A nanobody against a Coccomyxa crystallin domain

One phenylalanine, on a loop of the target, sat among side chains from two of the nanobody's binding loops. It belonged to a beta/gamma crystallin 'Greek key' domain-containing protein from Coccomyxa. Nobody measured binding here; every structure and outcome was computed.

The target sequence: MKAVHVILFAALATLCAARELKQATTGRVTFFDNTNYSGGGQAFEARVPASGCGDCNDLNFVRTNSWESYTSNAGNYIVLYDGHFCTGTASGQLPAKQGPIRGSLADSVDSFKLCN

The starting nanobody, numbered sequentially along its chain: QVQLVESGGGSVQAGGSLRLSCAASGRTFSSYIMAWFRQAPGKERENVAVIGPTGSNAYYAESVKGRFTISRDNAKNTVYLQMNSLKPEDTAVYYCAAVLPGRKNLLDPSEWDYWGQGTQVTVSS

The two are predicted to dock like this:
């Protein structure tokens, strides 16, 4: 009688290509008086979702803002708005890390979103 | 044109709760920024809370933070103020207000276009 066939069960290590998923985080965006990241600065916490844009963040409701640049420690891009509650004219997608605030948004930003 | 009608005011003991409602009539309620203001006798009208058109963002005066919650239901054209841990200093007439986006100083009563007639809240010791 010939020997029984050995069935090789290769352990299927599930090679899910681990798609690197971004986690929701809390970022800190700082706005500055001057285009070169100097002058009086104010920091705002902002949530950054795993993908897309976080909730709207209003800067203040009392005075016209005088901000001319920003930095952020999180997110891929930022969207600036010249109205409260992320209304009015939007900047489009700007690099989140840092940038000057130019054109009609200079000294006019009232709100923002931090996005991935 | 928007018309605003507040309800839910009344008398309550300190530490109690009340919920104010503001029913809006007119088109495009979901386009308006909404707020609650209050005015105590002999004082200027002051902002209590502001809520954006979608209802996902709100501002609170420091004196009410953690105790009051503003919310809105755009399907029912209604804005709410949940008032918890009430204090005698919360005694005032409470007003609902509405404005379209584009104003810069949302804490200033003069920036708001539409007002209700107010509802009295009295908090006793």

That phenylalanine was target F85, and binder I33, V50, P53 and N57 gathered around it. Another, target F61, met binder V50, Y59, L106 and L107. From CDR3, binder K104 reached into a polar patch that included target D110. This nanobody was the first parent sequence, the design to beat.

Round one was G52V + R103Q + L107T. Binder G52 had grazed target F85, R103 had grazed target H84, and L107 had rested against target F61 and V62. The variant was predicted to perform far worse than the parent sequence. It could not be placed reliably on the target, so no new contacts explained the loss.

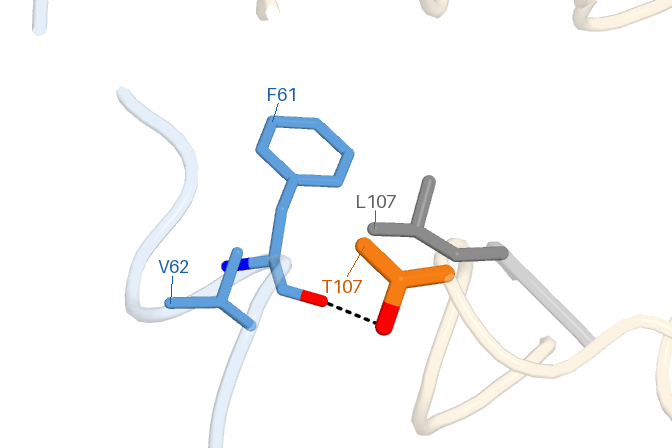
Binder L107T beside target F61 and V62, with the old side chain gray, the new one orange and the target's residues blue. Dashes in these pictures mark polar contacts in a single prediction; the text follows the consensus of the predictions, so the two can differ.

Round two tried I51Y + G52I + K104H. Binder I51 and G52 had only brushed target F85, while K104 had a salt bridge to target D110 and hydrogen bonds to target H84 and the backbones of D82 and S108. With these substitutions, the modelled binder appeared to bind far less tightly. No trustworthy complex emerged. Histidine, short and mostly uncharged, would probably replace lysine poorly, though its share of the loss was unknown.

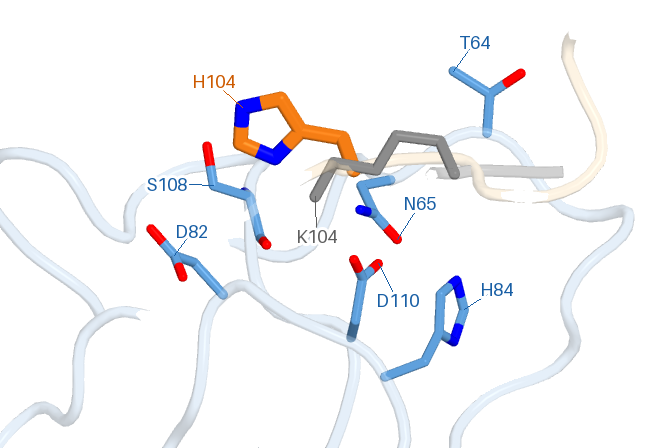
Binder K104H with target T64, N65, D82, H84, S108 and D110.

Round three brought S31T + T54S + N105A. Binder S31 and T54 had no lasting contact, and N105 had leaned on target V62. The computed verdict was a gain, and this became the parent sequence. T31 and S54 stayed uninvolved, but A105 and K104 now lay against target R63, which also formed salt bridges with binder D108 and E111. Packing was lost between binder N57 and target C56, and between binder L107 and target V62. Perhaps the smaller alanine let the arginine reach those acids, although it was never tested alone.

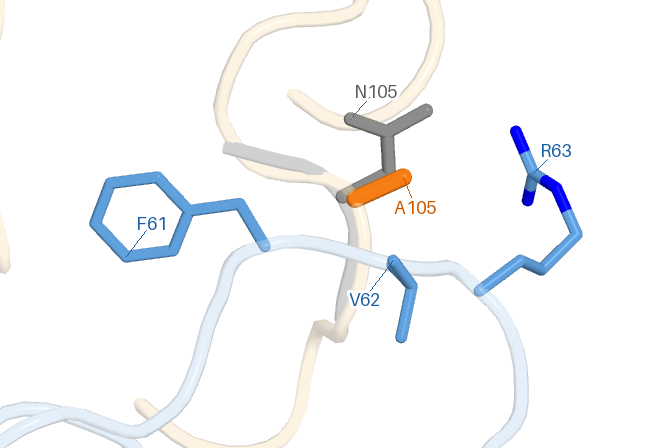
Binder N105A with target F61, V62 and R63.

Round four was I33M + G52K. Binder I33 had pressed against target F85, with G52 at the fringe of that residue. Predicted binding went sharply down. There was no dependable structure to inspect, but a long, charged lysine may have been hard to fit where glycine had sat.

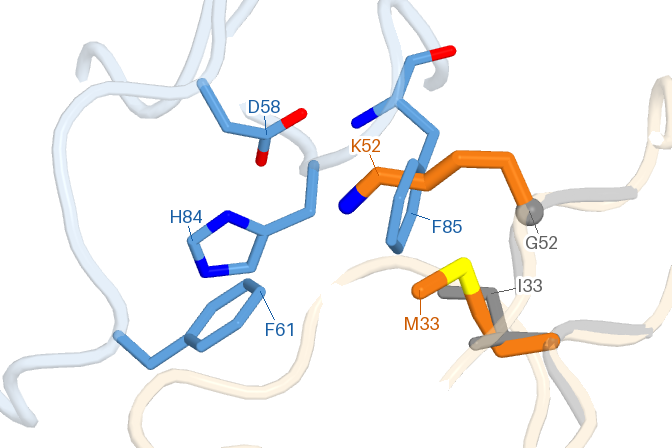
Binder I33M + G52K, laid onto the parent's pose, with target D58, F61, H84 and F85.

Round five combined I51V + L106F + L107W. Binder I51 had skimmed target F85, both leucines had touched target F61, and L106 had also met target H84. Following these substitutions, computed binding was greatly reduced. The binder's position was left uncertain; two bulky neighboring rings may have crowded the interface.

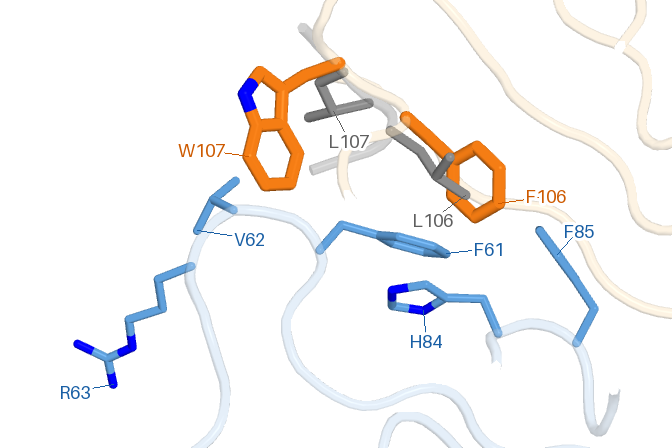
Binder L106F + L107W with target F61, V62, R63, H84 and F85.

Round six tried V50I + L107F. In the parent, binder V50 had touched target F85, and L107 target F61. The pair was expected to raise affinity, and both were carried forward. I50 now reached both target phenylalanines, F107 stayed on F61, and binder Y59 settled against target D58, hydrogen-bonding to its side chain and backbone. Modestly larger hydrophobic groups plausibly filled the space better, though neither could claim the credit alone.

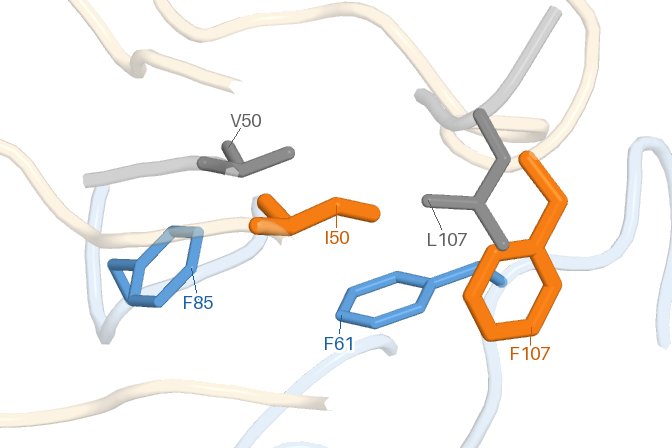
Binder V50I + L107F with target F61 and F85.

Round seven was G52R + F107W. Binder G52 had scarcely met target F85, while F107 had lain against target F61. In the prediction, this variant performed far worse than the parent sequence, and it gave no credible complex. Both substitutions added bulk, and either could have exceeded the room available.

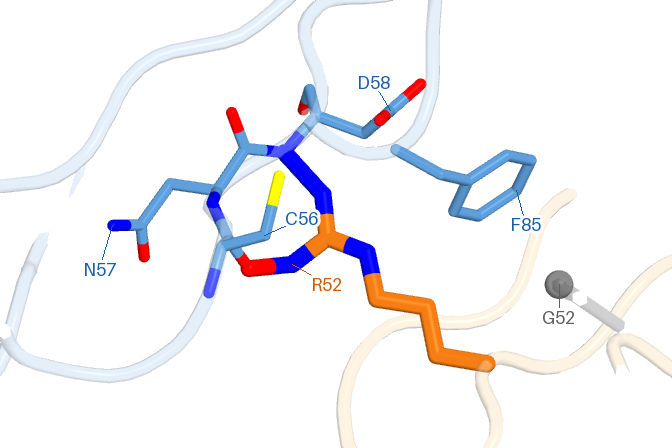
Binder G52R with target C56, N57, D58 and F85.

Round eight brought I51V + P101Q + A105Q. Binder I51 had brushed target F85, P101 had rested on target T87, and A105 on target R63. The modelled binder appeared to hold the target much less tightly. Each new residue kept the same partner, yet binder E111 lost its salt bridge to R63, and Y59 its hydrogen bond to the target D58 side chain. Glutamine may have disturbed the arginine, or losing proline may have loosened CDR3.

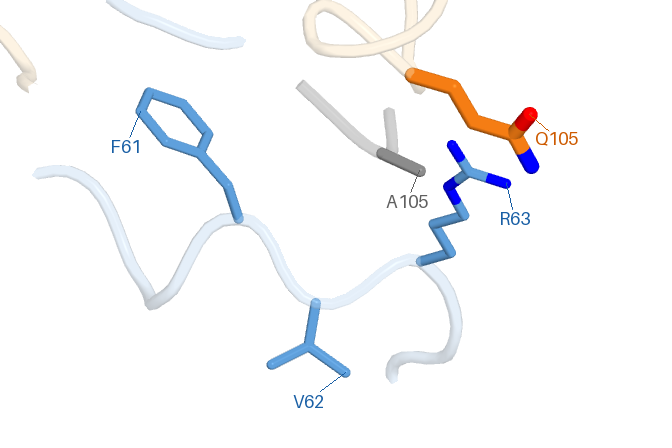
Binder A105Q with target F61, V62 and R63.

Round nine paired N57L + L106I. Binder N57 had hydrogen-bonded to the backbone of target C56 and touched target F85; L106 had sat against target F61 and H84. The predicted verdict was a large loss. L57 lay against C56 and F85, I106 kept the leucine's partners, and binder Y59 lost its bond to the target D58 side chain. A leucine side chain cannot hydrogen-bond, which probably mattered, though isoleucine's different branching might also have hurt.

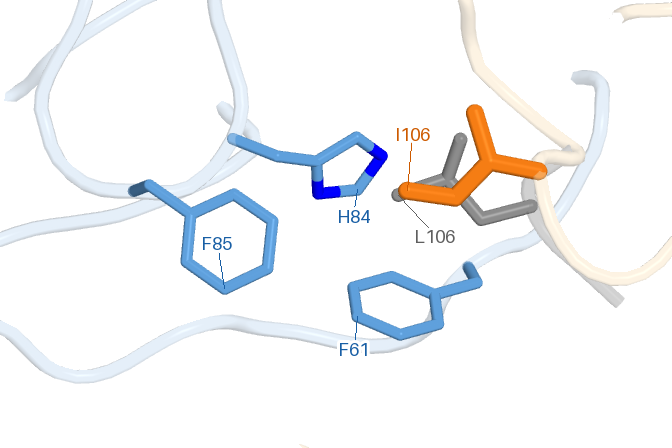
Binder L106I with target F61, H84 and F85.

Round ten was G52V + D108K. Binder G52 had grazed target F85, and D108 had formed a salt bridge with target R63. What happened to computed binding was that it fell steeply. No reliable arrangement was found. Lysine would be expected to repel the arginine, but the valine could also have been responsible.

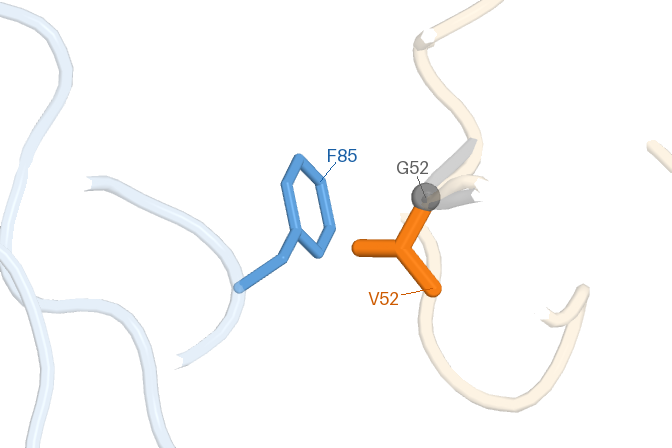
Binder G52V, laid onto the parent's pose, beside target F85.

Round eleven tried I50V + F107L + E111K. Binder I50 had spanned target F61 and F85, F107 had touched F61, and E111 had paired with target R63. Following these substitutions, predicted binding was reduced. The binder shifted: V50 reached only F85, L107 met target F61 and V62, K111 found no stable partner, and Y59 let go of target D58. Undoing round six and reversing a charge could each have contributed.

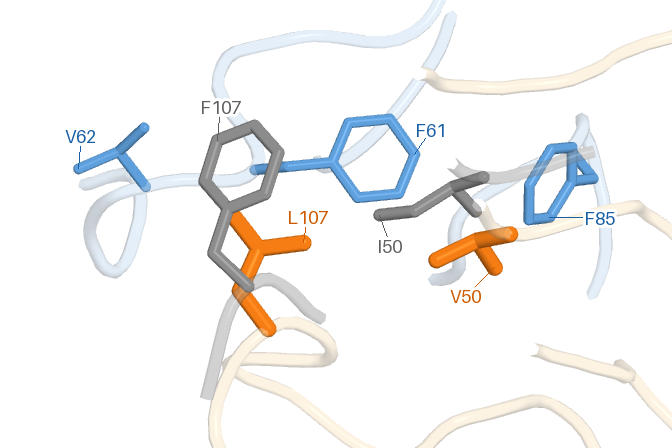
Binder I50V + F107L with target F61, V62 and F85.

Round twelve was G52A + L106A. Binder G52 had made glancing contact with target F85, and L106 had nestled against target F61 and H84. These substitutions were expected to lower affinity greatly. The resulting complex was too uncertain to read. Trimming the leucine may have left a gap, or even a methyl group may have been too much at binder position 52.

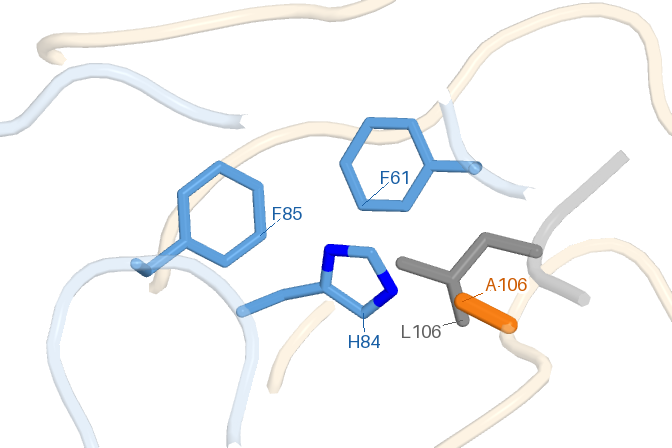
Binder L106A with target F61, H84 and F85.

Round thirteen combined N57G + E111F. Binder N57 had engaged target F85 and the C56 backbone, while E111 had bridged to target R63. The variant was computed to perform far worse than the parent sequence. G57 now hardly reached F85, F111 only skimmed R63, and binder A105 lost its packing against that arginine. Removing polar anchors from both CDR2 and CDR3 seemed the likely cause.

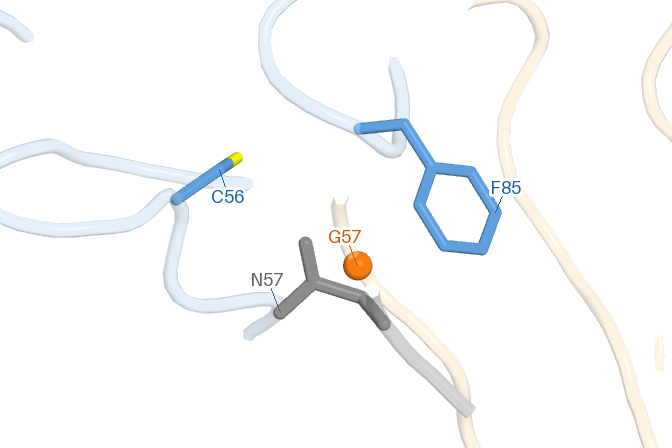
Binder N57G with target C56 and F85.

Round fourteen brought Y32L + D108E + S110D. Binder Y32 had no persistent contact, D108 had a salt bridge to target R63, and S110 had just brushed that arginine. With these substitutions, the modelled binder appeared to bind more tightly, and it became the parent sequence. L32 remained uninvolved and E108 only grazed R63, while the binder's new D110 took over the salt bridge. An acid may have been better placed there, though the exchange alone did not establish the reason.

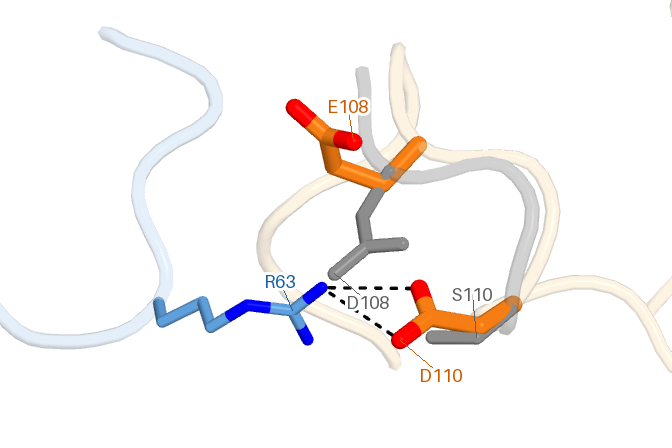
Binder D108E + S110D with target R63.

Round fifteen was G52W + K104L. Binder G52 had lightly touched target F85. Binder K104 had lain against target R63, formed a salt bridge with target D110, and hydrogen-bonded to target D82, H84 and S108. The computed verdict was a large loss, with no convincing placement. Leucine could supply neither lysine's charge nor its side-chain hydrogen bonds, and tryptophan may have added crowding.

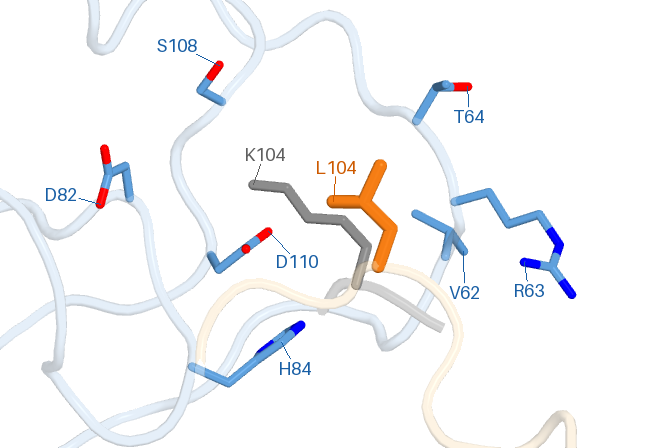
Binder K104L, laid onto the parent's pose, with target V62, R63, T64, D82, H84, S108 and D110.

So the best design came from round fourteen, carrying S31T + Y32L + V50I + T54S + N105A + L107F + D108E + S110D. It was predicted to bind far better than the starting nanobody, with moderate confidence in its interface.

Its sequence: QVQLVESGGGSVQAGGSLRLSCAASGRTFSTLIMAWFRQAPGKERENVAIIGPSGSNAYYAESVKGRFTISRDNAKNTVYLQMNSLKPEDTAVYYCAAVLPGRKALFEPDEWDYWGQGTQVTVSS

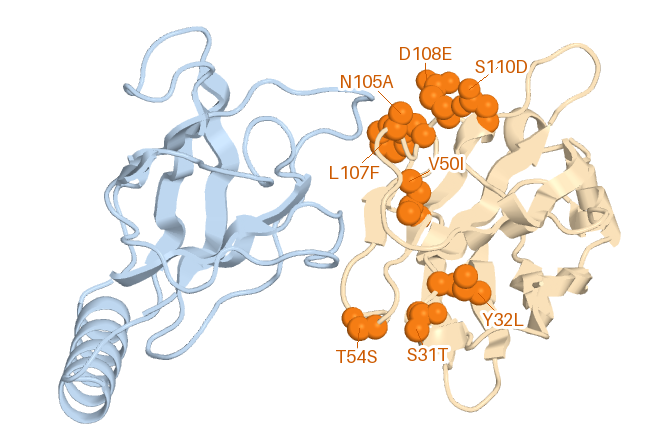
The whole final complex, with the target pale blue, the binder pale orange and side chains that differ from the start as orange spheres.

What, then, did this target want? The predictions favored a fitted hydrophobic cover over target F61 and F85, supplied by binder I33, I50, P53, Y59, L106 and F107. Around it they favored polar anchors: binder N57 for the target C56 backbone, Y59 for target D58, and the long, positive K104 for target D110 and the nearby backbone. Beside target R63, they favored a small residue at binder position 105 and acids at 110 and 111.

They disfavored variants with lysine at binder position 108 or 111, tryptophan at 107, glutamines at 101 and 105, or replacements for N57, K104 or L106. Every variant that replaced binder G52 also fared far worse, suggesting a need for glycine's small size or backbone freedom despite its slight contact. No substitution was tried alone, so these remained inferences, but on that evidence the glycine was best left in place.